# Design review: a minibinder against a pyridoxamine 5'-phosphate oxidase domain protein

The target was a pyridoxamine 5'-phosphate oxidase N-terminal domain-containing protein from Thermodesulfobacteriota.

Target sequence: MSKELQEISRILSEAPMCFIATMDGTQPRVRAFQFQFERDGKLWFCTARNKDVFKQLQANPAVEICAVKQDMTWLRLTGKMALADDMAVKERVLAAQPLIKGIYGSADNPVFASLCLEHGEYVIADFSGNPPRKGMF

Starting binder: SLESEQRRILRKMRQFREELEQIPEGEKLSPQLIENLREFMEELKVFHKALDEAGGGPGNELMKSLMLNFVREVQKALKKSAEQ

Predicted starting complex, target first:
């Protein structure tokens, strides 16, 4: 795992939540979204297939993710979200997330989907006076 | 109502965070606090499912994210206490 991906994963994990922007045709949509973990060079998320966000991602995978830590370090990610349904990822999510397990029950639930972001651009910044750090991951 | 229950849950999450913050570094959580946290996490499971079934927009997604984050904080505190 690259240094950049390690730092991105740490910021996403330490932030209370992240927000994900998707496209609904020409209309941007935004909502709170929960980062799960990094695995195999991919940033993993989950959702339900019957939600608007999933349908929007099926039509257009372009995303932007924003997160802010309590110390005001902030992160933006841009990229394409892959609808990469992975049983091992879903099992790990249910084991770690009792509230999510309460919704879906098992990794076999057909509405339960995993999503990942593997590549994209990042911006990391804070209020230290240093310029933002930008790059690819 | 869903709105009144949401306010109650937010208040309890704040109260537990304040209680956890007052525990000195290295000190175990009391058995009573552990039991109270576990009971509250069961309340969160019920309410989280109710929010999910109600569907809805960004407000319900935000509330669900706040609850997921709170459970993460509690799980860390319980694990740290068990290691003391």
């Amino acid at each position: 795992m690259s240094k950049e991906l390690q730092e991105i994963s740490r910021i996403l994990s330490e932030a209370p939540m992240c927000f994900i922007a998707t496209m609904d045709g020409t209309q941007p949509r935004v909502r709170a979204f929960q980062f799960q973990f990094e695995r195999d060079g991919k940033l993993w998320f989950c959702t339900a297939r019957n939600k608007d966000v999933f349908k929007q991602l099926q039509a257009n995978p372009a995303v932007e993710i924003c997160a802010v830590k309590q110390d005001m370090t902030w992160l933006r990610l841009t990229g394409k979200m892959a609808l990469a349904d992975d049983m091992a990822v879903k099992e790990r999510v249910l084991a770690a997330q009792p509230l999510i397990k309460g919704i879906y029950g098992s990794a076999d639930n057909p509405v339960f989907a995993s999503l990942c972001l593997e590549h994209g651009e990042y911006v990391i910044a804070d209020f230290s006076g240093n310029p933002p750090r930008k790059g690819m991951f | 109502s869903l709105e009144s229950e949401q306010r109650r849950i937010l208040r309890k999450m704040r109260q537990f965070r304040e209680e956890l913050e007052q525990i000195p570094e290295g000190e175990k959580l009391s058995p009573q606090l552990i039991e109270n946290l576990r009971e509250f996490m069961e309340e969160l499971k019920v309410f989280h499912k109710a929010l999910d079934e109600a569907g809805g927009g960004p407000g319900n997604e935000l509330m669900k994210s706040l609850m997921l984050n709170f459970v993460r904080e509690v799980q860390k505190a319980l694990k740290k206490s068990a290691e003391q």

Every structure and outcome here was computed, and none was measured.

## Helix 3 and the adjoining loop

Candidate 1, p.Met41Asn/p.Glu61Leu, scored far below the starting binder, which remained the template (the best design so far). Binder Met41 had only grazed target Leu99, while Glu61 had rested on target Arg31 and formed a salt bridge with Lys51. Leucine cannot supply that charge pairing, a possible cause, but no reliable complex was predicted.

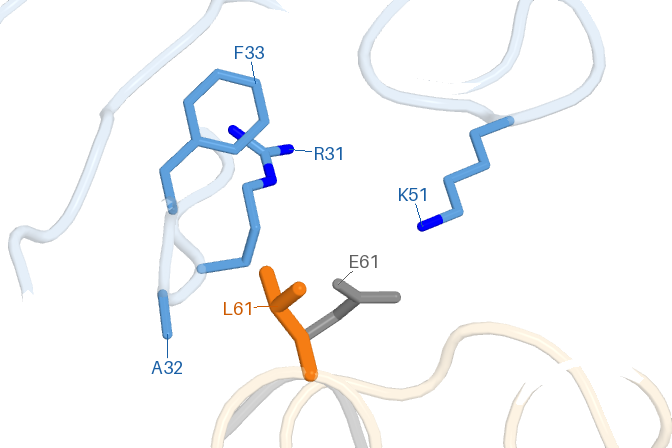
p.Glu61Leu overlaid on the earlier pose near target Arg31 and Lys51, with the old side chain gray, the new one orange and target residues blue. Dashes in these pictures mark polar contacts in a single prediction; the text goes by what most predictions agree on, which may be fewer bonds.

Candidate 2, p.Glu61Leu/p.Leu62Val/p.Ser65Ala/p.Leu66Gln, was strongly disfavored by the calculation and also lacked a dependable pose. Besides removing the same salt bridge, it altered binder positions 62, 65 and 66, which had all lain against target Met17. Smaller or more polar side chains may have covered that methionine poorly.

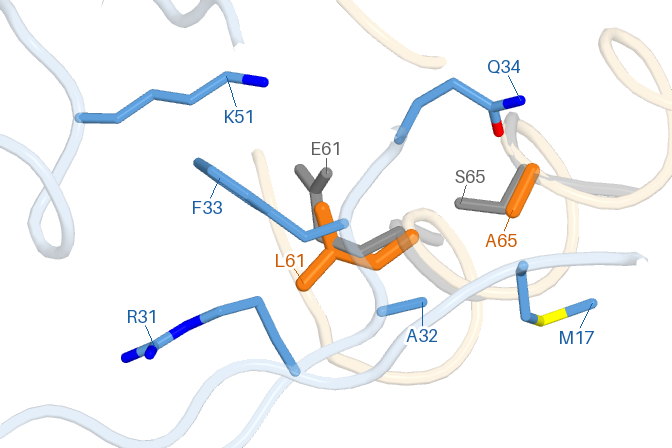
p.Glu61Leu and p.Ser65Ala overlaid on the earlier pose, near target Met17, Arg31 and Lys51.

With p.Gly56Glu/p.Leu68Gln, predicted affinity rose, and candidate 3 became the template. In the binder's loop, Gly56 had made no lasting contact. Glu56 lay against target Lys51 and Asp52 and hydrogen-bonded to the latter's backbone, despite the nearby like charge. Binder Gln68 kept leucine's contacts with target Gln34, Leu99 and Ile100, so the loop seemed the likelier source of the gain.

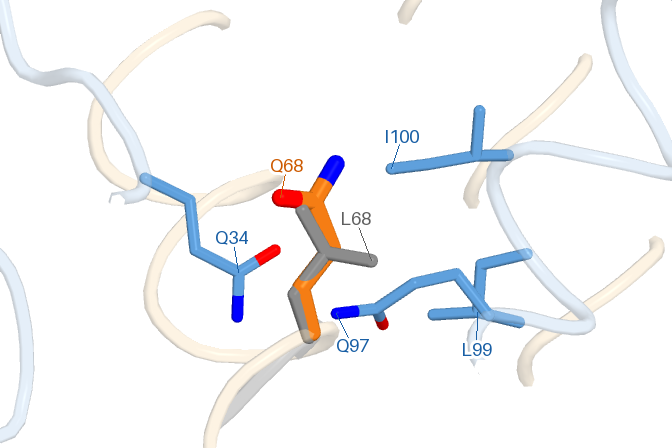
p.Leu68Gln beside target Gln34, Leu99 and Ile100.

Candidate 4, p.Glu53Asp/p.Ser65Val, was predicted to bind better and was carried forward. Binder position 53 had no stable contact either way. Where Ser65 had touched target Met17, Val65 settled onto Ala32, Phe33 and Gln34, plausibly because a compact nonpolar group suited that strand surface. Binder Asn69 also gained hydrogen bonds to target Gln34 and the Pro16 backbone.

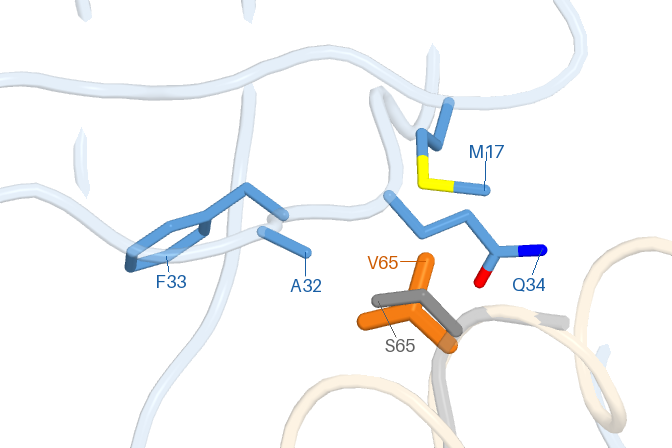
p.Ser65Val with target Met17, Ala32, Phe33 and Gln34.

## Helices 2 and 3 around target Leu99 and Ile103

Candidate 5, p.Asp52Phe/p.Asn69Asp, scored level with the template and was not kept. Binder Asp52 had touched target Ile103, and the phenyl ring extended that contact to Ala48 and Tyr104. Binder Asp69 lost asparagine's hydrogen bonds and simply leaned on target Pro16. The changes may have offset each other, or neither mattered much.

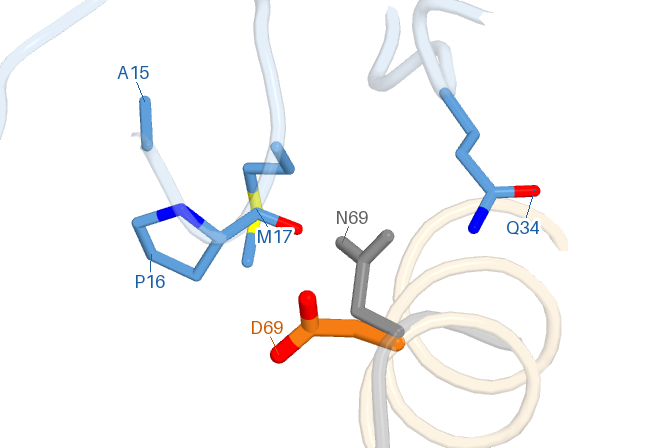
p.Asn69Asp near target Pro16 and Gln34.

Predicted affinity fell sharply for candidate 6, p.Lys45Arg/p.Lys49Val/p.Gln68His/p.Arg72Leu. Binder Arg45 and His68 retained contact with target Leu99, while Val49 lost a marginal contact. Binder Arg72 had lain along target Gln34 and hydrogen-bonded to the Phe35 backbone, whereas leucine only skimmed the surface. Losing a polar group there was one plausible cost.

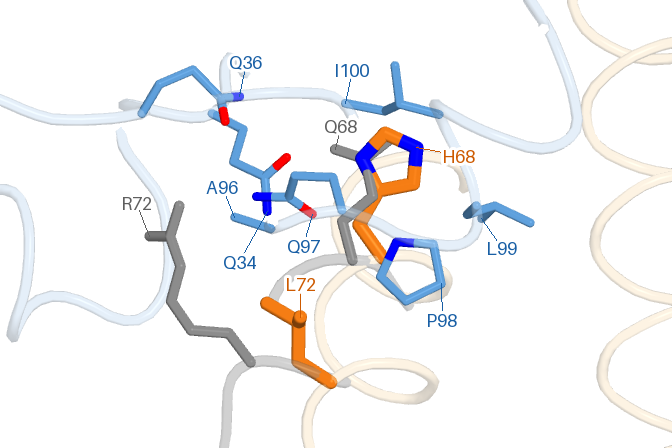
p.Gln68His and p.Arg72Leu near target Gln34, Pro98, Leu99 and Ile100.

Candidate 7, p.Asp52Leu/p.Glu56Gln, was predicted to bind much worse. Binder Leu52 touched target Ile103 as aspartate had. Gln56 stayed against target Lys51 but lost the backbone hydrogen bond to target Asp52, and binder His48 lost its bond to the Leu99 backbone. Glutamine is nearly glutamate's shape, which hinted that the negative charge beside the lysine mattered.

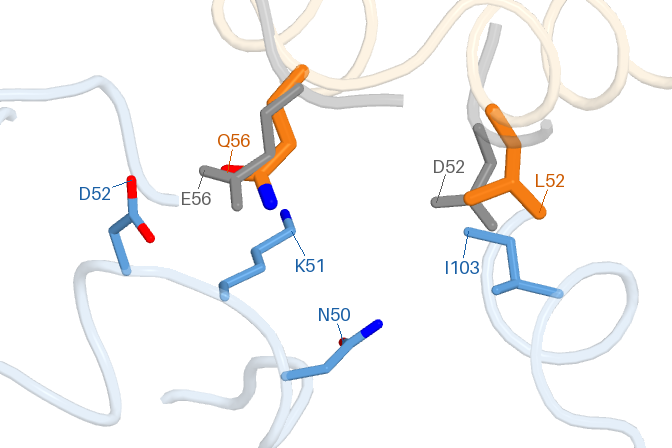
p.Glu56Gln and p.Asp52Leu with target Lys51, Asp52 and Ile103.

The calculation favored candidate 8, p.Lys45Ile/p.Asp52Phe/p.Lys64Met/p.Asn69Asp, making it the template. Binder Ile45 added target Pro98 to lysine's contact with Leu99, and Met64 removed a positive charge from beside target Lys51. Binder Phe52 covered target Ala48, Lys51 and Ile103, while Asp69 again traded hydrogen bonds for contact with Pro16. Those last two replacements had been neutral together, so positions 45 and 64 probably contributed. The gain came despite the loss of binder Glu61's salt bridge.

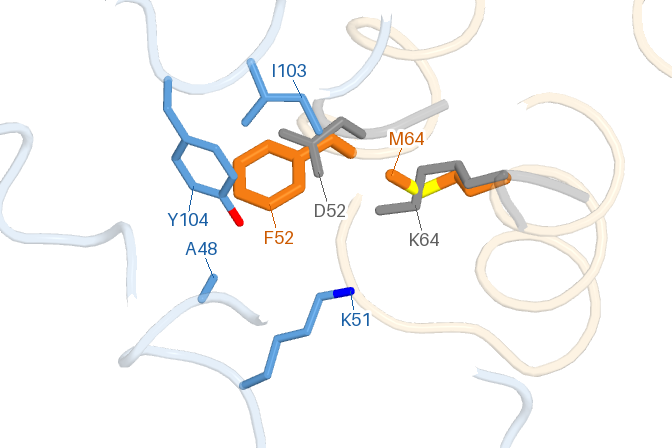
p.Asp52Phe and p.Lys64Met near target Ala48, Lys51, Ile103 and Tyr104.

## The polar edges and the loop at target Lys51

Candidate 9, p.Glu61Gln/p.Arg72Asp, left predicted affinity about unchanged, and the template stood. Binder Glu61 had by then only brushed target Arg31; glutamine lay against it and hydrogen-bonded to the Ala32 backbone. Binder Asp72 exchanged arginine's bond to the target Ala15 backbone for bonds to Gln34 and Gln97. Even a charge reversal found partners on this polar edge.

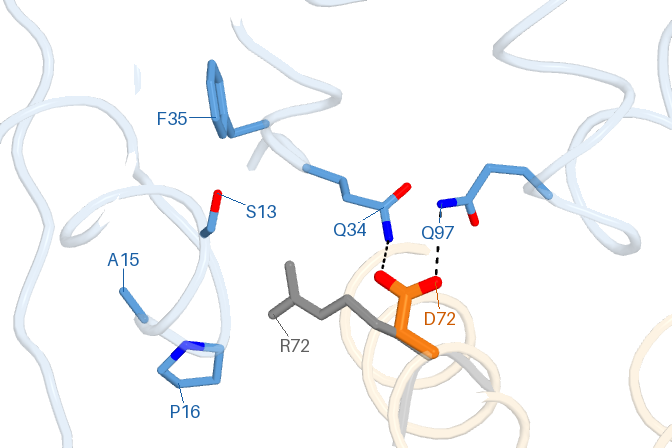
p.Arg72Asp among target Ala15, Gln34 and Gln97.

Candidate 10, p.Phe52Met/p.Glu56Leu/p.Met67Gln/p.Gln75Asn, scored far below the template, with no trustworthy pose. It gave up the binder's ring over target Ile103 and its carboxylate beside Lys51, put a polar group near Leu99, and shortened Gln75, which had hydrogen-bonded to the target Ala96 backbone. These effects could not be separated.

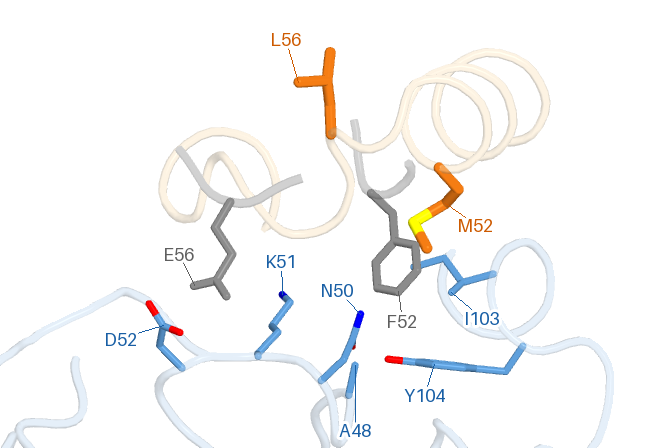
p.Phe52Met and p.Glu56Leu overlaid on the earlier pose, near target Lys51, Asp52 and Ile103.

For candidate 11, p.Leu44Met/p.Glu56Leu/p.Met64Arg/p.Gln75Met, predicted affinity dropped steeply. The binder shifted, and none of the new side chains held a consistent contact. The hydrogen bonds from binder positions 56 and 75 disappeared, as did Val65's contact with target Met17. Removing an acid and adding an arginine probably made the binder less compatible with target Lys51.

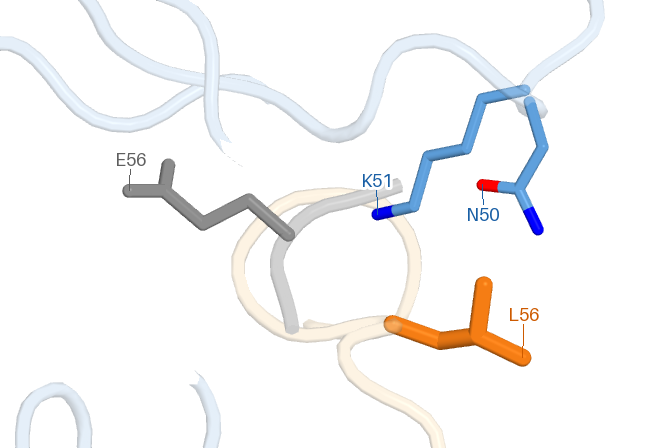
p.Glu56Leu near target Asn50 and Lys51, with the old binder overlaid on the new pose.

## Nonpolar patches and their borders

Candidate 12, p.Ile45Val/p.Gln68Leu, was neither favored nor disfavored and was set aside. Binder Val45 kept target Pro98 but lost Leu99, which binder Leu44 and Met67 picked up. Leu68 touched target Gln34, Leu99 and Ile100, where glutamine had touched only Leu99. Restoring leucine at no apparent cost supported Glu56 as the useful change in candidate 3.

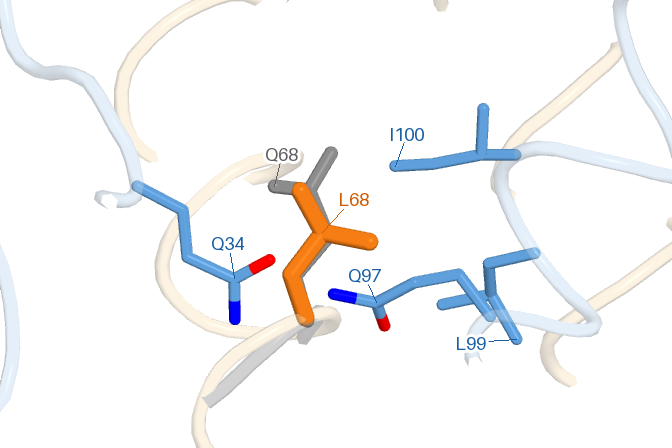
p.Gln68Leu against target Gln34, Leu99 and Ile100.

Candidate 13, p.Leu44Arg/p.Lys49Thr/p.Glu56Asn/p.Arg72Met, was heavily disfavored by the calculation. Binder positions 44 and 49 remained peripheral. The shorter, neutral Asn56 scarcely reached target Asp52 and lost glutamate's hydrogen bond. Binder Met72 rested on target Ala96 and Gln97 in place of bonding to Ala15, and Gln75 lost its bond to Ala96. Weakened polar anchoring at both sites may explain the decline.

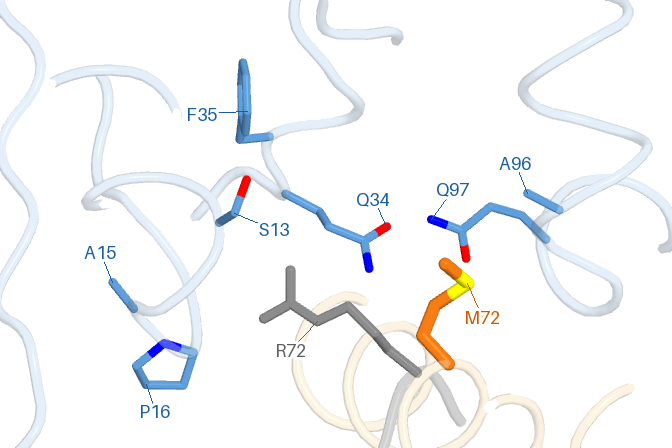
p.Arg72Met near target Ala15, Ala96 and Gln97.

Much weaker binding was predicted for candidate 14, p.Leu44Met/p.Phe52Asp/p.Glu61Leu/p.Leu66Glu. Binder Met44 reached target Leu99, Asp52 formed a salt bridge with target Lys51, and Leu61 touched Ala32. However, binder Glu66 abandoned target Met17, and Val65 lost Ala32. A carboxylate is a poor partner for methionine, though leucine at 61, shared with candidates 1 and 2, was also suspect.

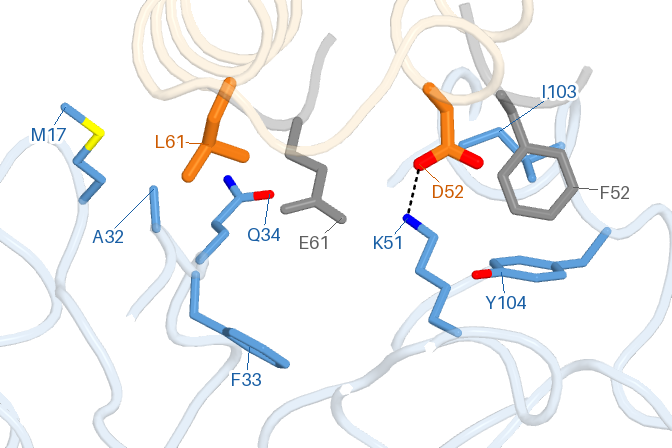
p.Phe52Asp and p.Glu61Leu with target Ala32, Lys51 and Ile103.

Candidate 15, p.Glu56Val/p.Val65Gln, scored far below the template. Binder Val56 kept none of glutamate's contacts with target Lys51 and Asp52. Binder Gln65 touched target Gln34 instead of Met17, Ala32 and Phe33. A polar site had received a nonpolar residue and a nonpolar site a polar one, and either mismatch could have been costly.

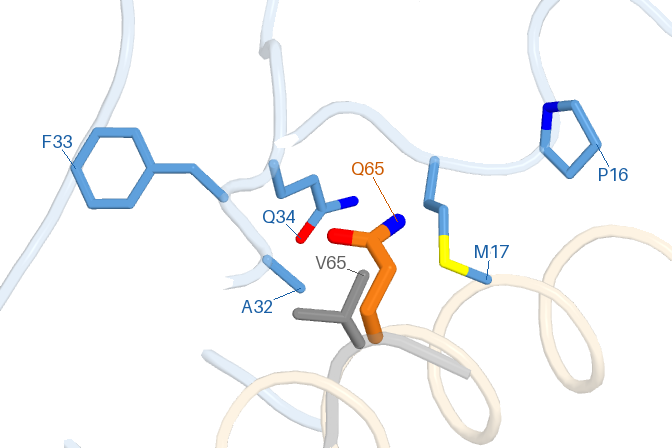
p.Val65Gln near target Met17, Ala32, Phe33 and Gln34.

The calculation strongly disfavored candidate 16, p.His48Val/p.Phe52Trp/p.Glu56Gln/p.Val71Ile. Nonpolar contact largely survived: binder Val48 stayed on target Leu99 and Ile103, Trp52 reached Tyr104, and Ile71 remained on Pro98 and Leu99. The hydrogen bonds from binder His48 and Glu56 to the target backbone were both lost, as in candidate 7, suggesting that extra bulk could not substitute for them.

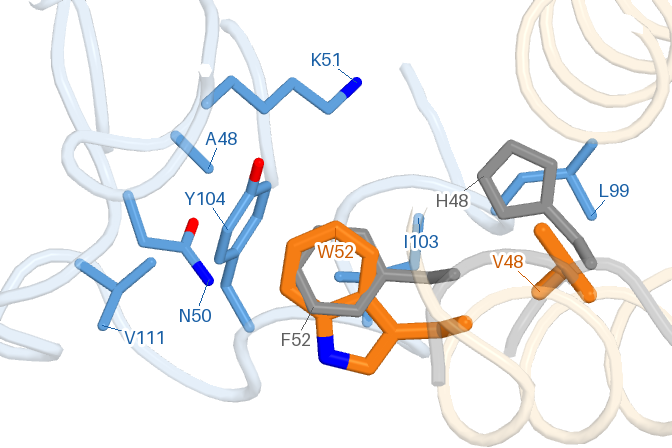
p.Phe52Trp and p.His48Val beside target Ala48, Leu99, Ile103 and Tyr104.

## Side chains flanking the central contacts

Candidate 17, p.Ile45Val/p.Asp69Asn, was predicted to bind about as well as the template, which stayed. Binder Val45 touched target Pro98 and Leu99 just as isoleucine had, and Asn69 matched aspartate's contact with Pro16. Neither the extra carbon nor the charge appeared necessary.

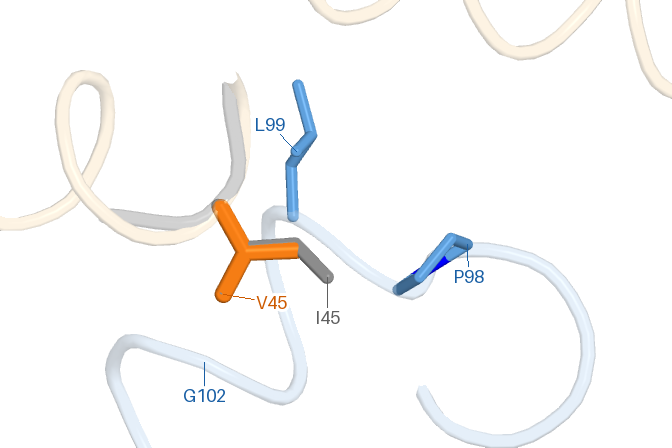
p.Ile45Val beside target Pro98 and Leu99.

Predicted affinity held steady for candidate 18, p.Phe52Asp/p.Arg72Lys, and it was not adopted. Binder Asp52 kept only target Ile103, while Lys72 hydrogen-bonded to the backbone of target Ser13 instead of Ala15. The ring's wider contact thus seemed dispensable, and aspartate alone was unlikely to explain candidate 14.

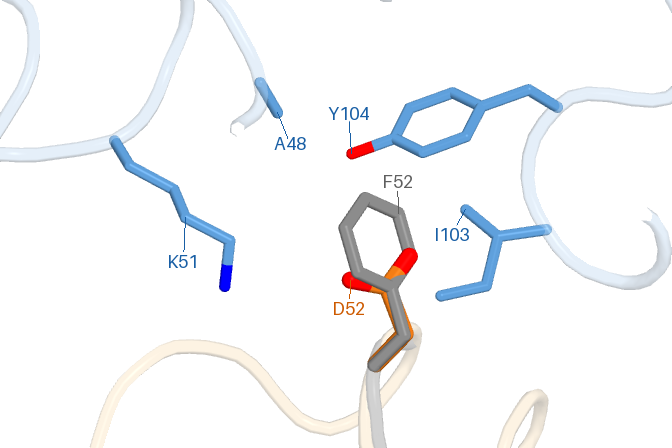
p.Phe52Asp with target Ala48, Lys51, Ile103 and Tyr104.

Candidate 19, p.Asp69Asn/p.Arg72Gln, scored on a par with the template and did not displace it. Binder Asn69 stayed on target Pro16, and Gln72 hydrogen-bonded to target Gln34 instead of the Ala15 backbone. A polar residue at 72 again found an alternative partner.

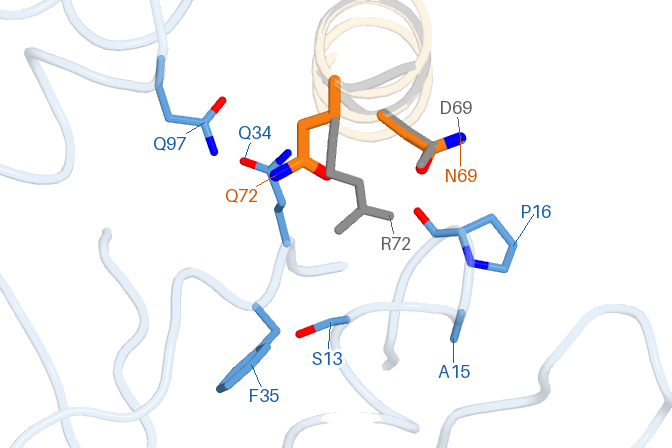
p.Arg72Gln and p.Asp69Asn near target Ala15, Pro16 and Gln34.

## The whole interface

The best design was candidate 8, which had a confidently modelled interface and was predicted to bind far better than the starting binder. Its accumulated replacements were p.Lys45Ile/p.Asp52Phe/p.Glu53Asp/p.Gly56Glu/p.Lys64Met/p.Ser65Val/p.Leu68Gln/p.Asn69Asp.

Final binder: SLESEQRRILRKMRQFREELEQIPEGEKLSPQLIENLREFMEELIVFHKALFDAGEGPGNELMMVLMQDFVREVQKALKKSAEQ

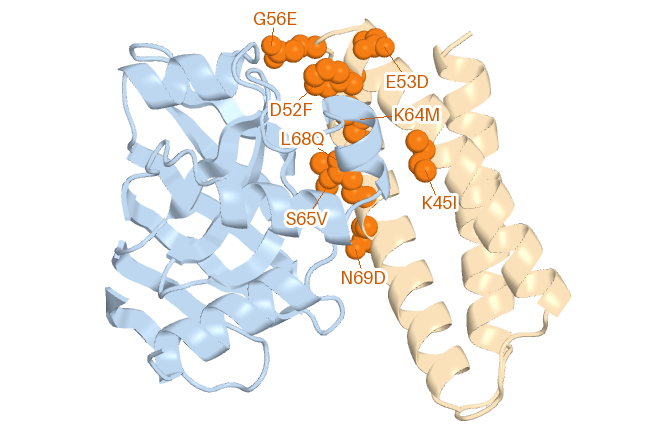
The final complex, with the target pale blue, the binder pale orange and side chains that differ from the start as orange spheres.

The predictions favored covering two nonpolar patches on the target. Pro98, Leu99 and Ile103 were met by isoleucine or valine at binder position 45, Val71, and His48 with its hydrogen bond to the Leu99 backbone. Target Met17 was covered by binder Leu62, Leu66 and a compact Val65, which also reached Ala32 and Phe33. Beside target Lys51, the predictions favored glutamate at binder position 56 and, more tentatively, no positive charge at 64.

Other binder positions allowed more freedom: phenylalanine or aspartate at 52, glutamine or leucine at 68, aspartate or asparagine at 69, and polar residues of either charge or none at 72.

Every candidate that replaced binder Glu56 scored far below its template. So did those with leucine at 61, a nonpolar residue at 72, glutamine at 65, a polar residue at 66, or a replacement of His48 or Gln75. All of these came alongside other replacements, so the individual causes remained inferences, but the predictions favored avoiding them, above all the loss of Glu56.